# Designing a minibinder against thioredoxin

The site on thioredoxin, a small redox protein, poses a mixed chemical problem. A tryptophan and other nonpolar side chains lie in loops next to a helix rich in glutamate, so a binder has to cover greasy surface while accommodating charges and backbone polar groups. All structures and binding effects described here come from computation, not measurement.

Target sequence: MSIHIKDSEDLNTRLSDAGDKLVVIDFMATWCGPCKVVGPKLDEIANEMADSIVVLKVDVDECEEIATEYNINTMPTFVFVKNKKTLEQFSGANVEKLRTTILKHK

Starting binder sequence: DEEAQRLAEAFDEPELEPLKGFQMRIARRKFELDLRRGAGGLSPAEILARYERRVAEIEALHDIIFRRVRQ

A model of the two together, with the target as the first chain:
Amino acid sequence: MSIHIKDSEDLNTRLSDAGDKLVVIDFMATWCGPCKVVGPKLDEIANEMADSIVVLKVDVDECEEIATEYNINTMPTFVFVKNKKTLEQFSGANVEKLRTTILKHK
Amino acid sequence: DEEAQRLAEAFDEPELEPLKGFQMRIARRKFELDLRRGAGGLSPAEILARYERRVAEIEALHDIIFRRVRQ
Repeated sequence: MSIHIKDSEDLNTRLSDAGDKLVVIDFMATWCGPCKVVGPKLDEIANEMADSIVVLKVDVDECEEIATEYNINTMPTFVFVKNKKTLEQFSGANVEKLRTTILKHK
Repeated sequence: DEEAQRLAEAFDEPELEPLKGFQMRIARRKFELDLRRGAGGLSPAEILARYERRVAEIEALHDIIFRRVRQ
């Protein structure tokens, strides 16, 4: 269960609505093959841990302002946020690293 | 060149053009933002130089990627 972000205001609202849950921001693009592979796997993890995490999807072509603010230079890039504080950020379609990082911070 | 290798392994050739385009657009947007709100006391000339350096880095990165794909 993931939420597609429309703009910076939407992102800020969703970060606030998440409460104490871990937020995983998935920076992606529709032309990005690795994003298409890892995105559904992240959705599966989110469904398994729905009480603990929220997944937000940011299309970098639709939300260039957000991508600029987070200094995104490649995709997929995952940013881990809790209580409005960035905990970690990494790039690449490594599902195991994604899972272990989620478990670390949830 | 480690970055070039990772990108060459992660992306297929048709995806490289959109990737480069994205990186260039983010670099331009960062430059425009830095000019508008300032960047840690840098002069406009220094902000321009930072942008030009980033553009050169993106060009060099994709030149390396392109050569690896063609081999």

The binder has three helices and meets the target mainly through the second. Every mutation is made in the binder, and each trial is compared with the parent sequence, the best design up to that point.

## Trial 1: L7I + A10E + F22D

Binder Leu7 and Ala10, in helix 1, only graze target Thr74 and Pro34, respectively. Phe22, in helix 2, packs against target Val60, Ala67, Ile72, Asn73 and Met75. The combined mutations are predicted to compromise affinity severely, and the parent is kept. No reliable bound structure emerges. A carboxylate in a largely nonpolar pocket is a plausible cause, although the other mutations may contribute.

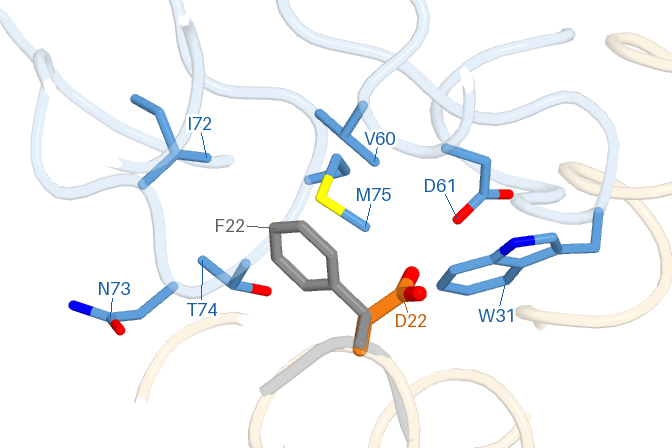
F22D, overlaid on the parent's pose near target Val60, Ile72 and Met75, with the old side chain gray, the new one orange and target residues blue. Only one of the repeated predictions is pictured each time, with dashes for its possible hydrogen bonds; the text goes by what most predictions agree on, which may be fewer bonds.

## Trial 2: E15K + R25M + I26L

In binder helix 2, Glu15 hydrogen-bonds to the backbone of target Gly33, Arg25 forms salt bridges with target Asp61 and Glu64, and Ile26 rests on target Ala67 and Thr68. This mutant is computationally classified as strongly affinity-reducing and is discarded. Its placement on the target is uncertain. Methionine cannot form salt bridges and lysine reverses the charge at position 15, but no single cause is isolated.

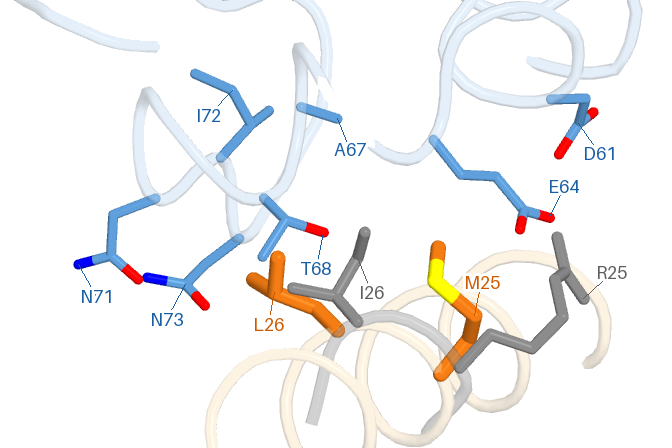
R25M and I26L beside target Asp61, Glu64, Ala67 and Thr68.

## Trial 3: R29V + K30R + L33M

Further along helix 2, binder Arg29 packs on target Glu64 and Thr68 and forms a salt bridge with Glu64. Lys30 and Leu33 just reach target Thr68 and Glu69, respectively. Under this variant, interaction with the target is expected to be favoured, and it becomes the parent.

Val29 gives up the salt bridge but packs on target Glu64, Glu65 and Thr68. Arg30 lies against target Thr68 and hydrogen-bonds to its backbone and to Asn71, while Met33 covers target Thr68 and Glu69. A closer fit along this helix probably outweighs the lost charge pair, with the credit belonging to the set.

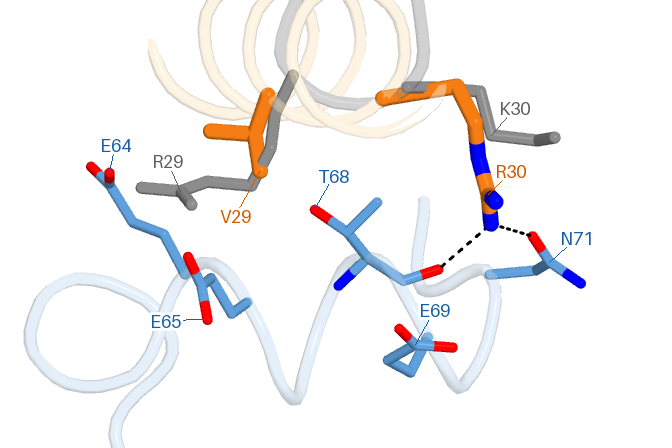
R29V and K30R beside target Glu64, Glu65, Thr68, Glu69 and Asn71.

## Trial 4: F22G

Binder Phe22 sits against target Val60, Ile72, Asn73 and Met75. The F22G form is predicted to grip the target far less tightly, so the parent stands. No dependable pose is found. Glycine leaves the pocket empty and also tends to destabilize helices, and either effect could explain the loss.

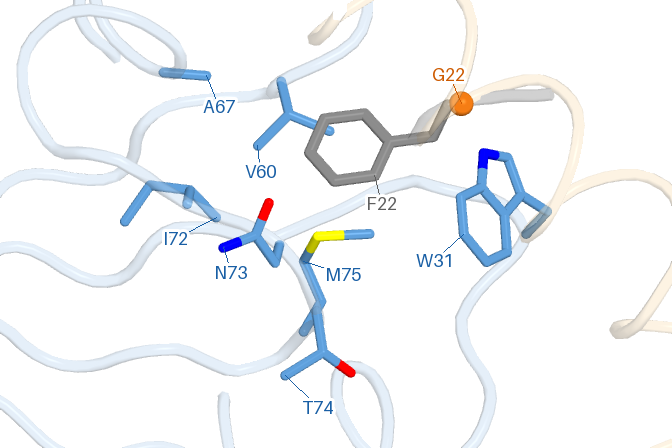
F22G, overlaid on the parent's pose near target Val60, Ile72, Asn73 and Met75.

## Trial 5: L19Q

Binder Leu19, in helix 2, packs on target Trp31. The L19Q change greatly hurts modelled binding and is dropped. Gln19 still touches the tryptophan and adds a hydrogen bond to the backbone of target Asn73. That bond may not repay the cost of removing water from an amide where a hydrocarbon previously sat.

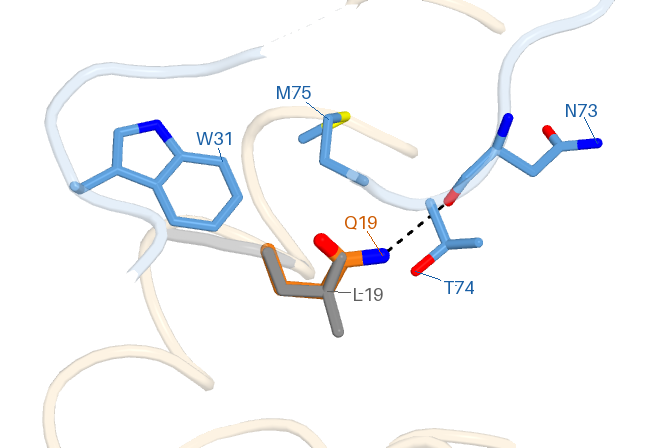
L19Q beside target Trp31 and Asn73.

## Trial 6: L19Y

Tyrosine now replaces the same binder leucine against target Trp31. Applied to the parent sequence, L19Y strongly disfavours predicted binding and is not retained. Tyr19 packs on target Trp31 and Thr74 and hydrogen-bonds to the Asn73 backbone. However, binder Phe11 leaves target Trp31, and binder Gln23 and Arg54 lose their hydrogen bonds to target Asn73. Together with L19Q, this suggests that the position suits a compact, nonpolar side chain.

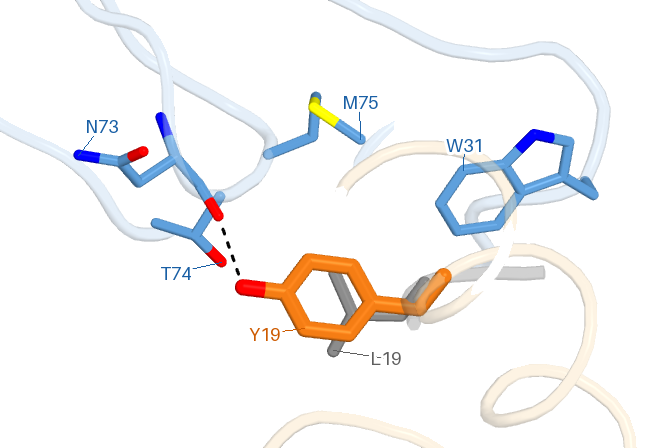
L19Y beside target Trp31, Asn73 and Thr74.

## Trial 7: F11M + Q23T + R30F

Binder Phe11, in a loop, packs on target Trp31, Cys32 and Pro34. Gln23 hydrogen-bonds to the backbone of target Asn73, and Arg30 to target Asn71 and the Thr68 backbone. These mutations sharply compromise computed affinity, leaving the parent in place. The complex cannot be modelled with confidence. Losing an aromatic ring, the reach of glutamine and the hydrogen-bond donors of arginine could each matter.

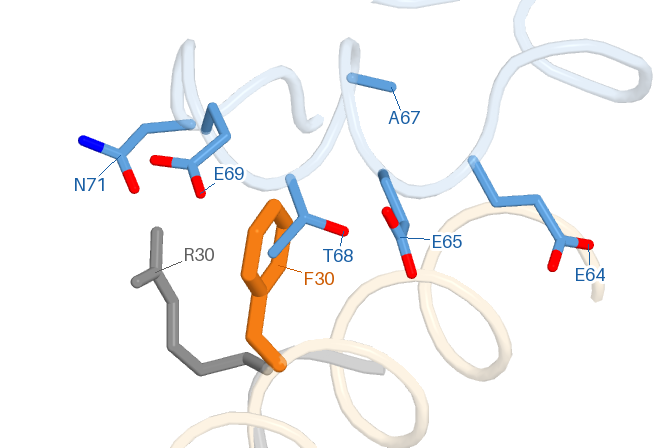
R30F, overlaid on the parent's pose near target Thr68, Glu69 and Asn71.

## Trial 8: P18K

Binder Pro18, early in helix 2, packs on target Trp31. The P18K mutant is predicted to be affinity-enhancing and becomes the parent. Lys18 keeps the tryptophan contact. Binder Glu15 now also packs on target Trp31 and Leu19 reaches target Thr74, while Phe11 moves off Trp31. Lysine's long hydrocarbon stem suits an indole ring, and removing proline may let the helix settle differently.

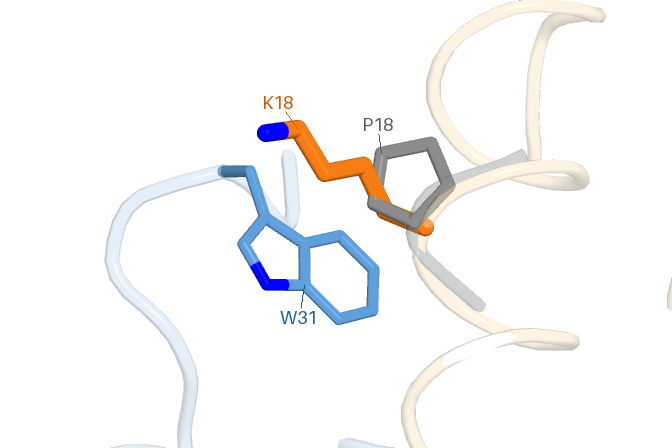
P18K beside target Trp31.

## Trial 9: D12T + I26T + R50L

Binder Ile26 packs on target Glu64 and Thr68, whereas Asp12, in a loop, and Arg50, in helix 3, make no lasting target contact. Under this variant, the modelled interaction is essentially unaffected, and the parent is kept. Thr26 only brushes target Glu64, Ala67, Thr68 and Ile72, while binder Arg25 gains packing on Glu64, perhaps in compensation. Thr12 and Leu50 stay clear of the target.

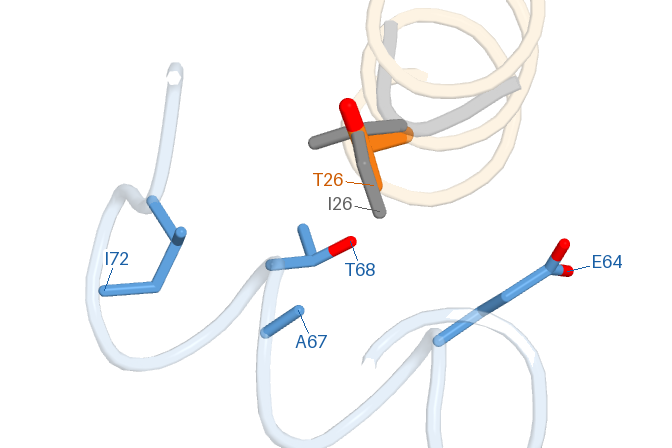
I26T beside target Glu64, Ala67, Thr68 and Ile72.

## Trial 10: E15Y + I26S + R54H

Binder Glu15 packs on target Trp31 and hydrogen-bonds to the Gly33 backbone. Ile26 rests on target Glu64 and Thr68, and Arg54, in helix 3, hydrogen-bonds to target Asn73. This form is expected to grip the target less tightly and is set aside.

Tyr15 packs on target Trp31 and Cys32 and bonds to the Met75 backbone, Ser26 bonds to target Thr68, and His54 has no stable contact. Binder Phe22 gains target Trp31 and Met33 gains Glu65, but Phe11 loses target Cys32 and Leu19 loses Trp31. The new contacts apparently fail to make up for those displaced, though the mutations cannot be judged separately.

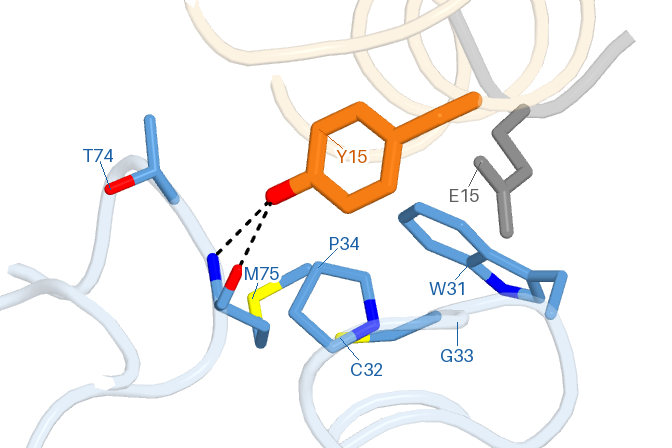
E15Y beside target Trp31, Cys32, Gly33 and Met75.

## Trial 11: I26T

Binder Ile26, which lies on target Glu64 and Thr68, is here mutated alone. The I26T change is about neutral for predicted binding and is not adopted. As in trial 9, threonine touches the target lightly and binder Arg25 packs on target Glu64. The extra bulk of isoleucine seems dispensable.

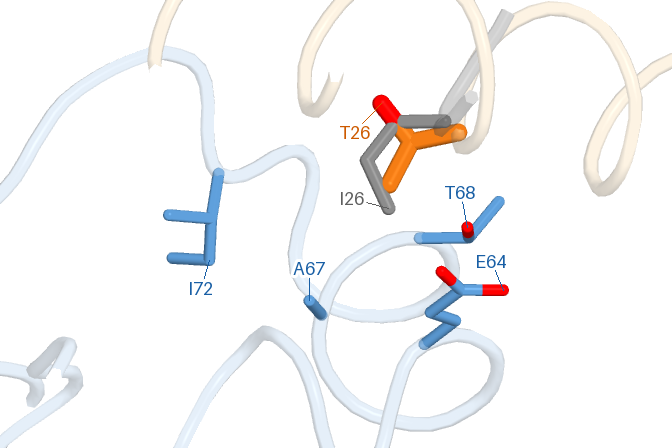
I26T beside target Glu64, Ala67, Thr68 and Ile72.

## Trial 12: F31Y

Binder Phe31 lies in helix 2 but has no persistent target contact. Applied to the parent sequence, F31Y is computed to be roughly binding-neutral, so phenylalanine stays. Tyr31 does not engage the target either, which probably explains why the added hydroxyl matters little.

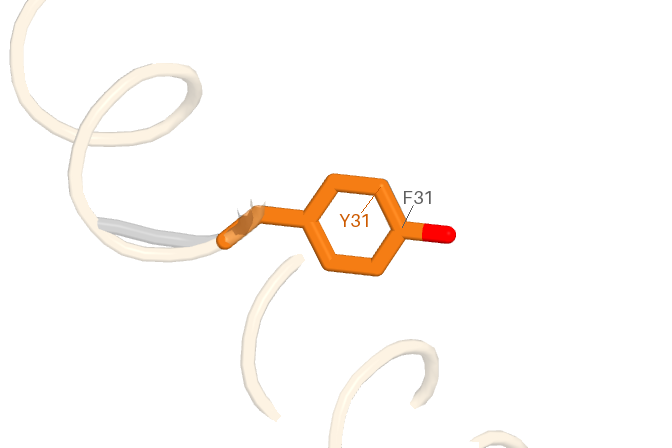
F31Y, with no target residue close enough to be drawn.

## Trial 13: E2A + I26T + H62F

Binder Glu2, in helix 1, and His62, in helix 3, lie outside the interface, while Ile26 packs on target Glu64 and Thr68. The combination boosts predicted affinity and becomes the parent.

Ala2 and Phe62 make no steady target contact, and Thr26 again makes only light ones. Binder Gln23 and Arg25 gain packing on target Asn73 and Glu64, respectively, while Leu19 loses target Thr74. Because I26T alone is neutral, the gain probably involves one or both of the other mutations, perhaps through the binder's own fold. The contacts do not clearly explain it.

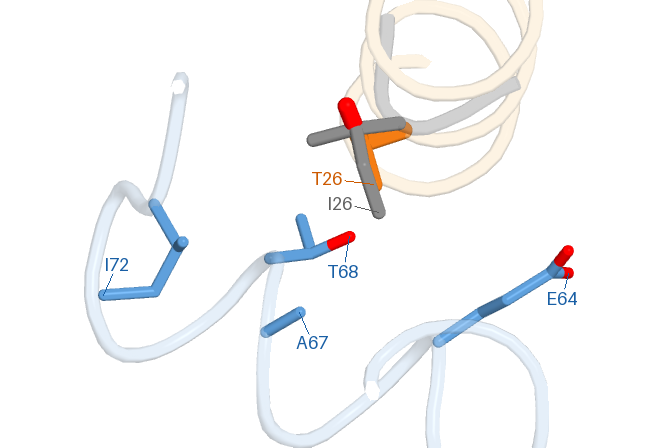
I26T beside target Glu64, Ala67, Thr68 and Ile72.

## Trial 14: F22Y

Binder Phe22 occupies the pocket formed by target Val60, Ala67, Ile72, Asn73 and Met75. The F22Y mutant is classified as approximately affinity-neutral in the predictions, and the parent is kept. Tyr22 preserves this packing and adds a hydrogen bond to the backbone of target Ile72, but binder Gln23 and Arg25 lose their packing on target Asn73 and Glu64. Set against the aspartate and glycine variants, this suggests that the aromatic ring is the important feature.

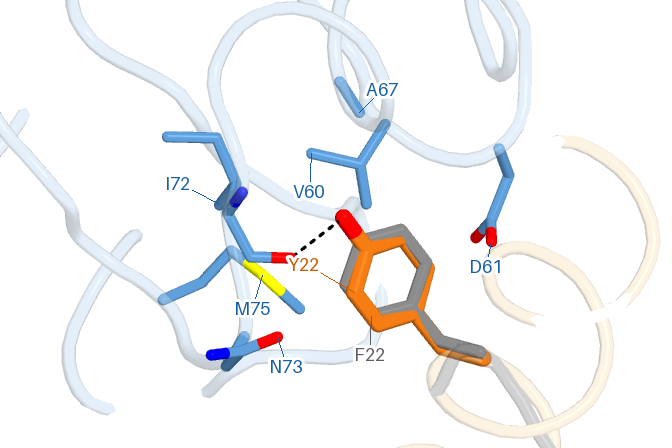
F22Y beside target Val60, Ala67, Ile72, Asn73 and Met75.

## Trial 15: T26I + V29T + M33R

Binder Thr26 skims target Glu64, Ala67, Thr68 and Ile72. Val29 packs on target Glu65 and Thr68, and Met33 on target Thr68 and Glu69. Under this variant, interaction is predicted to be disfavoured, and it is not carried forward.

Ile26 packs on target Glu64, Ala67 and Thr68, but Thr29 retains only Thr68 and Arg33 scarcely reaches Thr68 or Glu69. Binder Arg37 also loses its salt bridge with target Glu69. Since isoleucine and threonine were interchangeable at position 26 earlier, the polar replacements at 29 and 33 are the likelier causes.

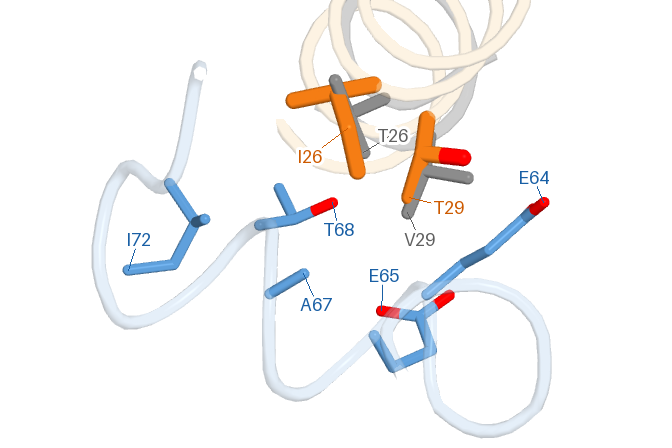
T26I and V29T beside target Glu64, Glu65, Ala67 and Thr68.

## Trial 16: R50L + D63R + R68K

Binder Arg50, Asp63 and Arg68 all lie in helix 3 without lasting target contacts. This form is expected to grip the target about as tightly as the parent, which is retained. The replacements also stay out of the interface, consistent with the lack of effect.

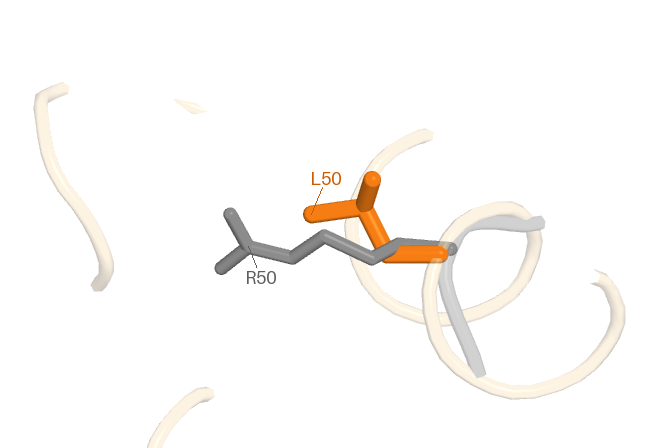
R50L, with no target residue close enough to be drawn.

## The final design

The best design comes from trial 13 and carries E2A + P18K + I26T + R29V + K30R + L33M + H62F. Its interface is modelled with confidence, and its predicted binding is far better than that of the starting binder.

Final binder sequence: DAEAQRLAEAFDEPELEKLKGFQMRTARVRFEMDLRRGAGGLSPAEILARYERRVAEIEALFDIIFRRVRQ

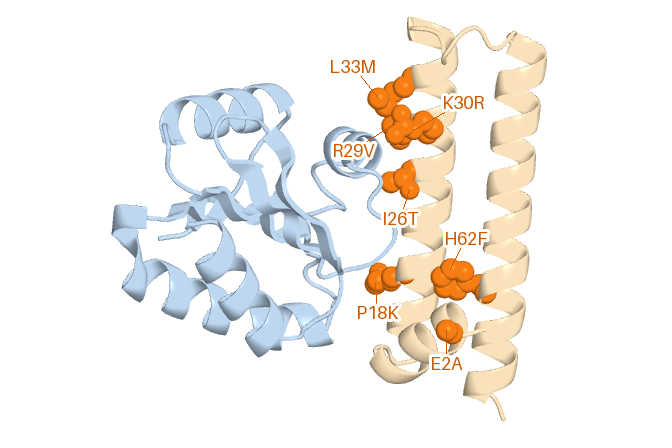
The final complex, with the target pale blue, the binder pale orange and side chains that differ from the start shown as orange spheres.

## What the target asks of a binder

The predictions favour an aromatic ring, phenylalanine or tyrosine, at binder position 22, in the pocket lined by target Val60, Ile72 and Met75. Against target Trp31, they favour leucine at 19 and lysine over proline at 18. Binder Phe11 and Glu15 cover the neighbouring target residues, Cys32 to Pro34.

Along the target's acidic helix, the preferred arrangement combines nonpolar Val29 and Met33 with binder arginines: Arg25 pairs with target Asp61 and Glu64, Arg30 bonds to Thr68 and Asn71, and Arg37 pairs with Glu69. Binder Gln23 and Arg54 hydrogen-bond to target Asn73. Evidence for these residues, and for Phe11 and Glu15, comes from contacts and combined mutations, so their individual importance is uncertain. Position 26 accepts isoleucine or threonine.

The predictions argue against emptying the pocket at position 22, and probably against placing a charge there. They also discourage polar or bulky replacements at 19, even ones that add a hydrogen bond, and giving up the nonpolar packing at 29 and 33 together.